User: The target is an AMP-binding enzyme C-terminal domain-containing protein.

Target sequence: MEVESALVSHEGVAEAAVVPQPDETTGQAIVAFVTMEGGGDPPEEFMSELRNHVGKKIGKLARPKRFIWADDLPKTRSGKIMRRLLRDIAAGRELGDVTTLRDPTVTAQLKQKVAARQGEED

Starting antibody Fv, numbered sequentially along each chain: VH: EVQLVESGGGVVQPGGSLRLSCVASGFTFSSYAMNWVRQAPGKGLEWVAFVSSESRFTYYAESVRGRFTISRDDSKNTVFLQMDSLRPEDTAIYYCAKLNRYRRGSRPHNLLLHWGQGTLVTVSS VL: QSALTQPASVSGSPGQSITISCTGTSSNDLGNSHVSWYRQHPGEAPKAIIFDNNIRPSGISNRFSGSKFGNTASLTISGLQAEDEADYYCAAIFNFVPWLFGGGTKVTVL

In silico complex, binder last:
């Protein structure tokens, strides 16, 4: 919630959704799914910029550990972002019923990006 | 009232350098991203460079990458464009523009709402 | 890089309506873009007249309206007046933060 608002406040961000993920070091880490205005992936240095932006707005502990740059986020037919589905995708869990999705192809893209481990803090 | 005043334009030979300034007033400067947009004589508008609010993230058009540097000094309400290795095709009026963001629901929308008067850069032998 | 296509000129008589088109390309598709329109009188800076495809900033006459369908955006000026004689540019953000402008349309009031 608060982290999502901080992410969207950056001029380069169109939409954002965050989910928790278990983390061996901190117990819980934040994974951010982010779309860019005009589409596409941002330049490599944007991850550090956006993480610092969240740190400045909220605090260092709120900074997402991982960013997934998406063309779209999974939404219901009413347009609501399906955060429970994003949590399952981030965890590598099997997805449940996806028949309520506005565009089911979005989940395939996101699963592929998560498997590629992009946007992860070293 | 929002005001943006560019300065630093002039005549320079190819290969030379100029530094443009844009002094802002009437808003909280540090809270807004700034852009440079140029217009060659008799031609259309071309976006040149971007600097974010707060974090000073920068991005450039391919035509100027490596030659131009955008920066800001929030204590002086000023954005700069350092132009090096100038070429004749860089001849243009250079405008600074303030990025406004409008929220409609959860998705913001961007607009270059406020523009300065421009400053002329001429690159000629 | 002029990614958005506009007609070079459009003319009309006082009181008429005119429409200016703005078309994306296959690489710069306007389908999900937020199109802005800027008016520029000779010797002046551009002024925003439409954003988010069809929204007027405060102070812009309701004679200006915008629309977008598929890969084409349109600016319509109704009740054409002499002061509408100017250059008009469409624009959108493409790939992160860069603004792409159309080539511009000169409007002549006959």
């Amino acid at each position: 919630m608060e982290v999502e608002s901080a992410l969207v406040s950056h001029e380069g961000v169109a939409e954002a959704a965050v989910v928790p993920q278990p983390d061996e070091t901190t117990g819980q880490a934040i994974v951010a799914f982010v779309t860019m205005e005009g589409g596409g992936d941002p330049p490599e240095e944007f991850m550090s910029e956006l993480r610092n932006h969240v740190g400045k707005k909220i605090g260092k502990l709120a900074r997402p550990k991982r960013f997934i740059w998406a063309d779209d986020l999974p939404k219901t037919r009413s347009g609501k972002i399906m955060r429970r589905l994003l949590r399952d995708i981030a965890a590598g869990r099997e997805l449940g019923d996806v028949t309520t999705l506005r565009d089911p192809t979005v989940t395939a893209q996101l699963k592929q990006k998560v498997a590629a481990r992009q946007g992860e803090e070293d | 009232e929002v005001q943006l005043v560019e300065s630093g334009g002039g005549v320079v030979q190819p290969g030379g350098s100029l530094r443009l300034s844009c002094v802002a007033s009437g808003f909280t400067f540090s809270s807004y991203a700034m852009n440079w947009v140029r217009q060659a004589p008799g031609k259309g508008l071309e976006w040149v460079a971007f600097v974010s609010s707060e974090s000073r993230f920068t991005y450039y058009a391919e035509s100027v990458r490596g030659r131009f540097t955008i920066s800001r000094d929030d204590s002086k309400n000023t954005v700069f464009l350092q132009m090096d290795s100038l070429r004749p095709e860089d001849t243009a009026i250079y405008y600074c523009a303030k990025l406004n963001r409008y929220r409609r629901g959860s998705r913001p929308h961007n607009l270059l709402l406020h523009w300065g008067q421009g400053t002329l850069v001429t690159v000629s032998s | 890089q002029s990614a958005l296509t506009q007609p070079a000129s459009v003319s009309g008589s006082p009181g008429q309506s005119i429409t200016i088109s703005c078309t994306g390309t296959s690489s710069n598709d306007l389908g999900n873009s937020h199109v802005s329109w800027y008016r520029q009188h000779p010797g002046e800076a551009p002024k925003a007249i439409i954003f988010d495809n069809n929204i007027r900033p405060s102070g812009i006459s309701n004679r200006f309206s915008g629309s977008k369908f598929g890969n084409t955006a349109s600016l319509t000026i109704s009740g054409l007046q002499a002061e509408d004689e100017a250059d008009y540019y469409c624009a959108a953000i493409f790939n992160f933060v860069p603004w792409l402008f159309g080539g511009g349309t000169k409007v002549t009031v006959l």

Expert: Every structure and outcome here comes from a prediction model, and none has been tested experimentally.

User: With H: and L: marking the antibody's heavy and light chains, and target residues unprefixed, the first step is E to S at position H:54, F to Y at H:57 and Y to H at H:59. What happens?

Expert: The design ranks far worse than the start, which remains the running best. In CDR-H2, H:E54 originally rests against K56, H:F57 against P43, E45, F46 and E49, and H:Y59 against P43. The variant has no reliable placement on the target, and no single mutation can be blamed.

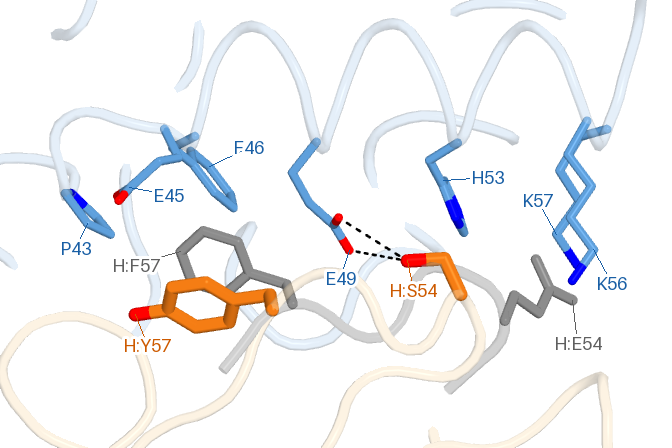
F to Y at H:57 and E to S at H:54 near target P43, F46, E49 and K56, with old side chains gray, new ones orange and target residues blue. In every panel, a dashed line is a polar contact in that particular model; the text counts only contacts that most of the models share.

User: What about S to H at position H:55?

Expert: Predicted affinity increases, making this the running best. The serine hydrogen-bonds to E49, whereas the histidine lies against E49, H53 and K56 and hydrogen-bonds to H53. Reaching further along this target helix probably outweighs the loss of a backbone hydrogen bond from H:A33 to E11.

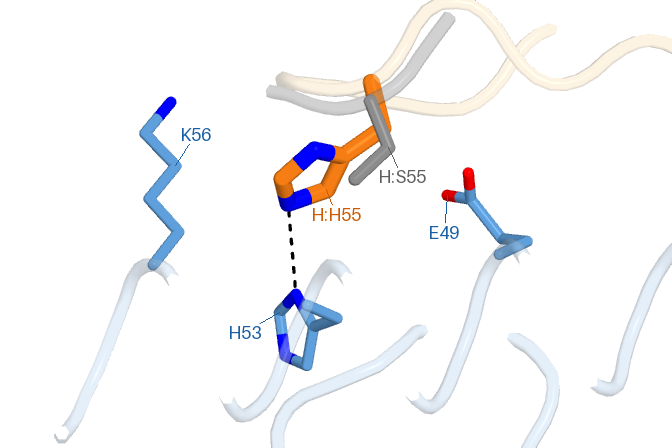
S to H at H:55, with target E49, H53 and K56.

User: Next come S to Y at position H:53, F to Y at H:57 and P to L at H:108.

Expert: This ranks better, and all three carry forward. H:Y53 keeps the serine's backbone hydrogen bond to E11, trades the side-chain one for packing, and reaches K57 with a new hydrogen bond. H:Y57 leaves P43, E45 and F46 to sit against H10, E49 and H53, hydrogen-bonding to H53. In CDR-H3, H:L108 retains the V8 contact and adds a backbone hydrogen bond with A14, plausibly using the amide hydrogen that proline lacks.

The pose also shifts: H:Y59 now bonds to E49 and H:S106 to E15, while H:H55 loses its packing and H:R56 approaches the like-charged K56. The gain belongs to the set as a whole.

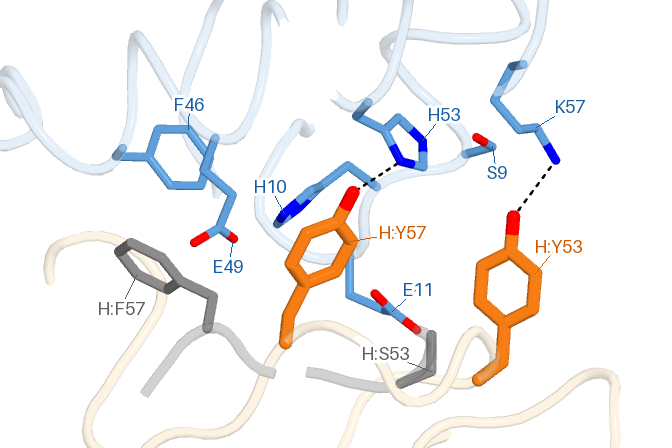
F to Y at H:57 and S to Y at H:53, with target H10, E11, E49, H53 and K57.

User: How about E to D at position H:54, N to G at L:95 and F to V at L:96?

Expert: Predicted affinity drops sharply, so the running best stands. H:E54 has a salt bridge with K57, but the shorter aspartate holds no lasting contact. In CDR-L3, L:N95's backbone bond with G38 gives way to a glancing touch on E37. L:F96 lies against H10, E11 and G12 and bonds to the E37 backbone, while valine finds no stable partner in this shifted pose. Any of these losses could contribute.

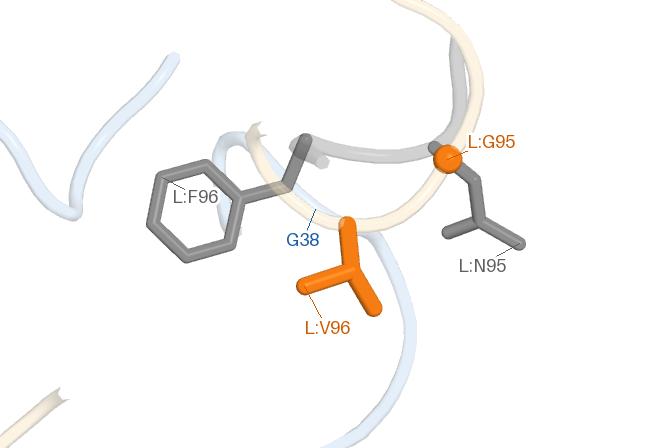
F to V at L:96 and N to G at L:95 near target G38, with the old binder laid onto the new pose.

User: And R to P at position H:107?

Expert: It ranks far below the running best. The arginine forms salt bridges with E15 and D72, hydrogen-bonds to the D71 backbone and contacts A14, suiting this acidic patch despite nearby K75. With proline, the model cannot settle on a pose. Both the missing charge and a constrained backbone are plausible causes.

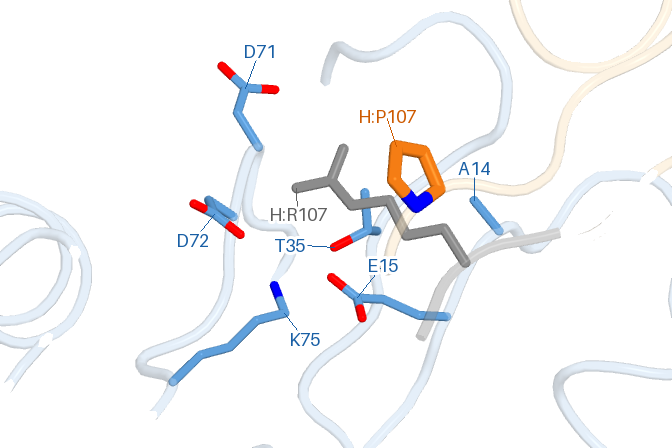
R to P at H:107, laid onto the earlier pose, with target A14, E15, D71, D72 and K75.

User: What do R to L at position H:56 and Y to F at H:59 do?

Expert: Predicted affinity decreases, and neither is kept. Leucine removes the like-charge pairing with K56 but only grazes H53. Phenylalanine lacks the hydroxyl for bonding to E49 and leans on F46 instead. Elsewhere, H:Y53 loses its bond to K57, and H:Y57 switches its bonding from H53 to H10 and E11. The lost polar contacts may cost more than the relieved repulsion returns.

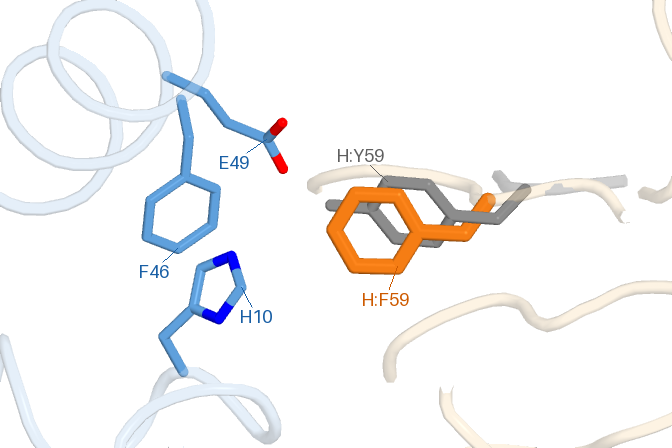
Y to F at H:59, with target H10, F46 and E49.

User: Suppose the mutation is S to G at position H:106.

Expert: The result ranks much worse and is dropped. Serine hydrogen-bonds to E15, while glycine merely brushes V8 and A14. The pose moves, and H:Y53 and H:E54 both lose their links to K57. This suggests the serine helps position the whole antibody, through its hydroxyl or by keeping CDR-H3 less flexible.

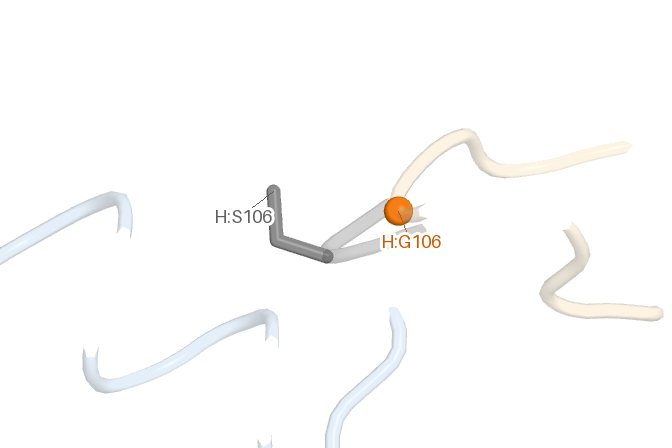
S to G at H:106, with the old binder laid onto the new pose and no target residue near enough to draw.

User: What follows from A to W at position H:33?

Expert: A large decrease in predicted affinity, leaving the running best unchanged. This CDR-H1 alanine sits against E11, which several other heavy-chain residues also surround. The tryptophan variant has no dependable pose, probably because so large a ring does not fit there.

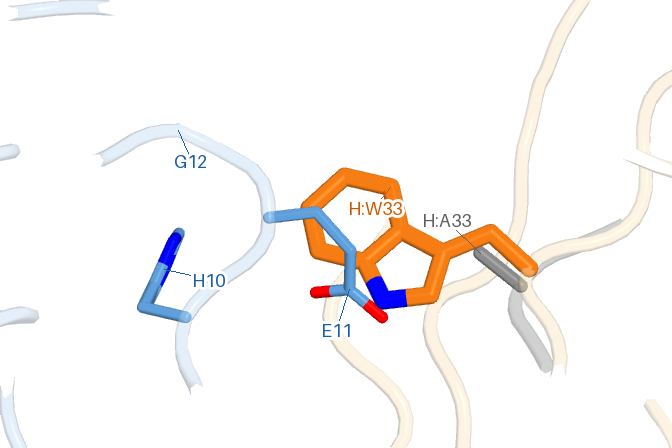
A to W at H:33, laid onto the earlier pose, with target H10, E11 and G12.

User: Now take Y to K at position H:57, L to V at H:108 and F to V at L:96.

Expert: Together they rank far worse, so none carries forward. They alter the ring against H10, E49 and H53, the leucine against V8, and the ring beside H10, E11 and G12. No trustworthy complex emerges, so the contacts cannot show which mutation matters most.

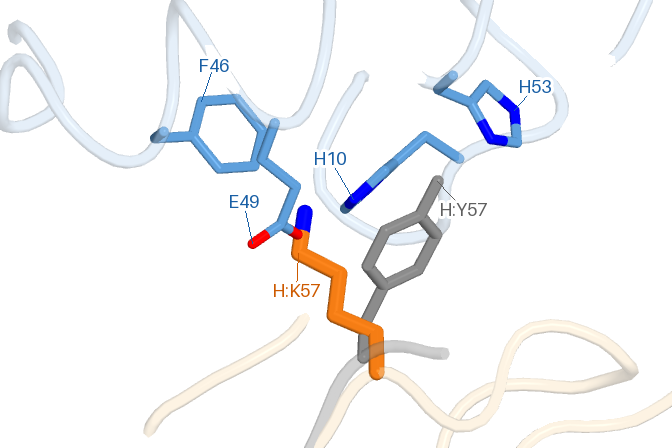
Y to K at H:57, laid onto the earlier pose, with target H10, F46, E49 and H53.

User: What about S to G at position H:106, H to Y at H:109 and F to V at L:96?

Expert: Predicted affinity falls steeply, and the running best holds. Beforehand, H:S106 bonds to E15, while H:H109 and the L:F96 backbone bond to E37. Afterwards, the antibody's placement is uncertain. The glycine is very costly alone, so this says little about the other two mutations.

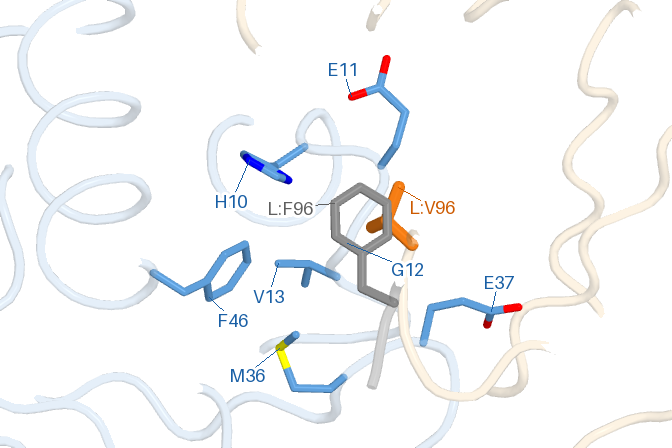
F to V at L:96, laid onto the earlier pose, with target H10, E11, G12, M36, E37 and F46.

User: How does the design fare with Y to W at position H:53, N to A at H:110 and F to L at L:94?

Expert: It ranks far lower and is set aside, with no convincing pose. Tryptophan lacks the hydroxyl that can bond to K57, and alanine lacks the side-chain amide with which H:N110 reaches the E11 backbone. L:F94 only skims G38, so the heavy-chain mutations are the likelier causes, though neither is isolated.

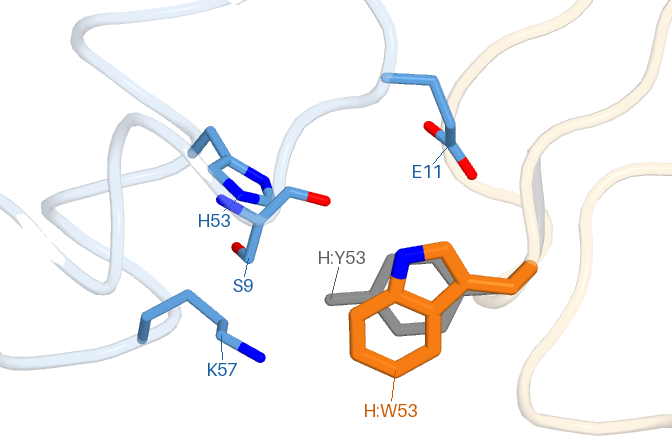
Y to W at H:53, laid onto the earlier pose, with target S9, E11, H53 and K57.

User: And R to E at position H:56 with F to V at L:96?

Expert: Predicted affinity increases, and this becomes the running best. Glutamate replaces a positive charge beside K56 with a negative one, lies against K56 and H53, and hydrogen-bonds to H53. L:V96 gives up the phenylalanine's contacts with H10, E11, G12 and E37 and settles against hydrophobic M36 and F46. H:Y53 gains a bond to S9, and H:Y57 trades H53 for E11.

Better charge matching is a reasonable explanation, but the two mutations are not separated. Valine evidently can be accommodated, so its earlier poor showings may reflect the accompanying mutations.

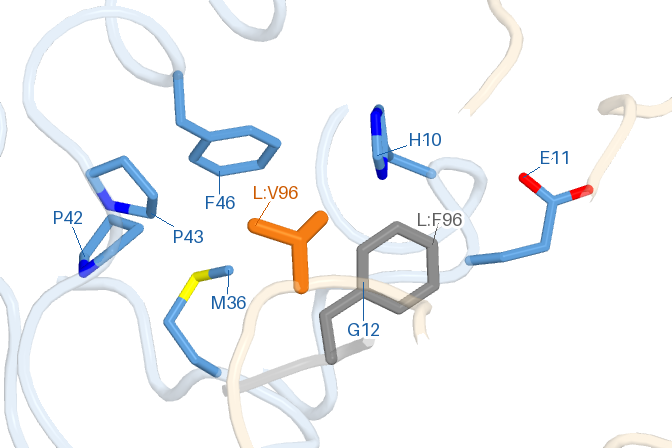
F to V at L:96, with target H10, E11, G12, M36 and F46.

User: From there, what of Y to R at position H:59, R to N at H:107 and F to Y at L:94?

Expert: That combination ranks far behind the running best and yields no reliable pose. H:Y59 bonds to E49, H:R107 pairs with E15 and D72, and L:F94 hardly meets G38 and G39. Asparagine cannot form those salt bridges, which fits the proline result, although the other mutations may contribute.

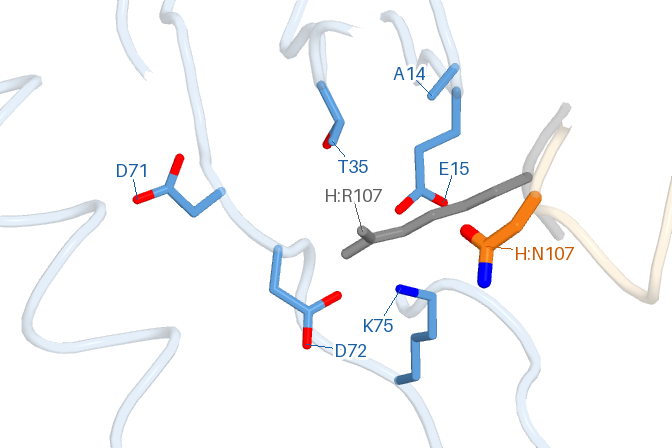
R to N at H:107, laid onto the earlier pose, with target E15, D71, D72 and K75.

User: Next are Y to H at position H:59, R to L at H:101 and L to I at H:108.

Expert: Predicted affinity decreases greatly, and all three are discarded. H:R101 hydrogen-bonds to the backbone of V8 and V13, which a leucine side chain cannot do. The other mutations alter the contacts with E49 and V8. Without a settled pose, the arginine's loss is only a leading suspect.

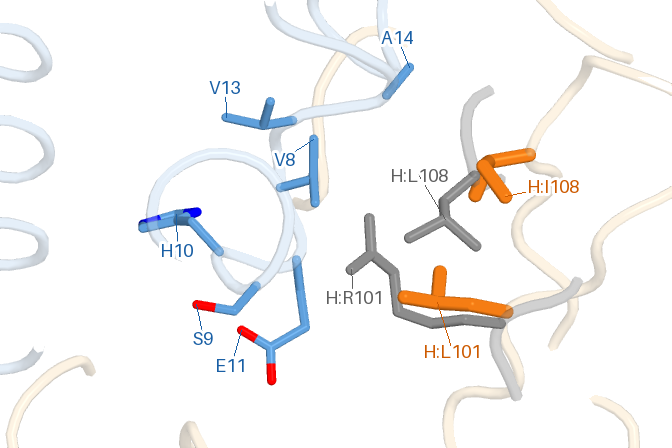
R to L at H:101 and L to I at H:108, laid onto the earlier pose, with target V8, E11, V13 and A14.

User: What happens with Y to M at position H:53, R to I at H:101 and I to Y at L:93?

Expert: The running best stays, as this ranks far worse. Nonpolar side chains replace the tyrosine bonding to S9 and K57 and the arginine bonding to V8 and V13, while a larger ring replaces the isoleucine against E37. The model finds no credible arrangement, perhaps from lost hydrogen bonds, crowding or both.

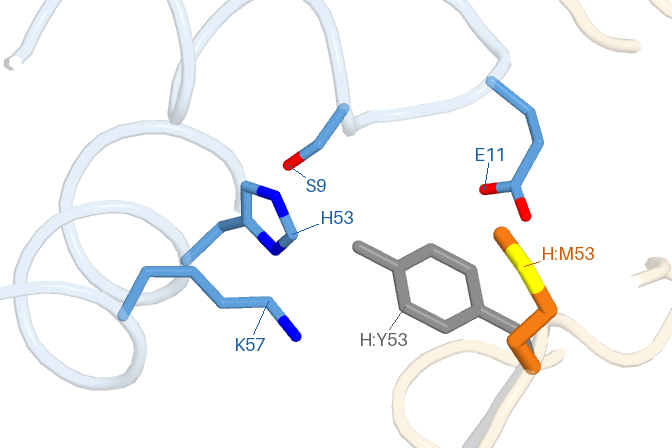
Y to M at H:53, laid onto the earlier pose, with target S9, E11, H53 and K57.

User: And E to D at position H:54 with S to Y at L:33?

Expert: Predicted affinity is much lower, and neither is kept. H:E54 forms a salt bridge with K57, whereas L:S33 in CDR-L1 has no regular target contact. The variant's pose is unresolved. Aspartate may fall short of K57, as its earlier appearance suggests, but the added tyrosine could also interfere.

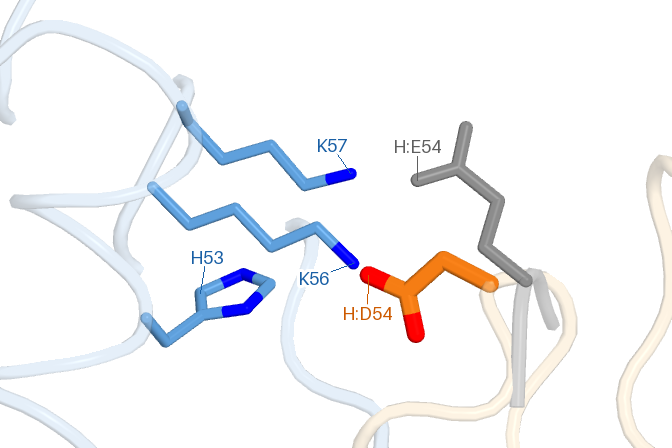
E to D at H:54, laid onto the earlier pose, with target H53, K56 and K57.

User: Which design is best overall, and what does this target want?

Expert: The best comes from step 12. It ranks far better than the start, has a confidently predicted interface, and carries H:Y53, H:H55, H:E56, H:Y57, H:L108 and L:V96.

Its sequence: VH: EVQLVESGGGVVQPGGSLRLSCVASGFTFSSYAMNWVRQAPGKGLEWVAFVSYEHEYTYYAESVRGRFTISRDDSKNTVFLQMDSLRPEDTAIYYCAKLNRYRRGSRLHNLLLHWGQGTLVTVSS VL: QSALTQPASVSGSPGQSITISCTGTSSNDLGNSHVSWYRQHPGEAPKAIIFDNNIRPSGISNRFSGSKFGNTASLTISGLQAEDEADYYCAAIFNVVPWLFGGGTKVTVL

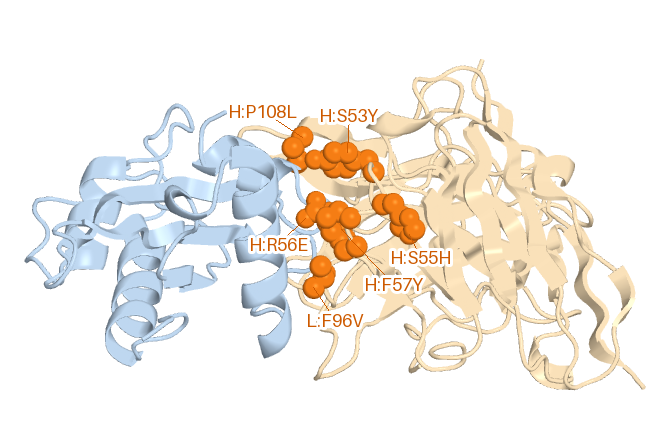
The final complex, with the target pale blue, the binder pale orange and side chains differing from the start as orange spheres.

The predictions favor a close fit around target E11, with a small residue at H:33, packing from H:F50, H:L99 and L:V97, and hydrogen bonds from H:Y57 and H:N110. Along the helix bearing E49, H53, K56 and K57, they favor hydrogen-bonding tyrosines at H:53 and H:59 and glutamates at H:54 and H:56.

In CDR-H3, they favor arginine at H:101 for the target's backbone, serine at H:106 for E15, arginine at H:107 for E15 and D72, and leucine at H:108 for V8. H:H109 and H:N110 hold E37, while L:V96 suits M36 and F46, at least alongside H:E56.

The clearest things to avoid, each tested alone, are tryptophan at H:33, glycine at H:106 and proline at H:107. Shortening H:E54, making H:R101 nonpolar, or replacing H:Y53 or H:Y59 also looks unfavorable, though that evidence comes only from combined mutations.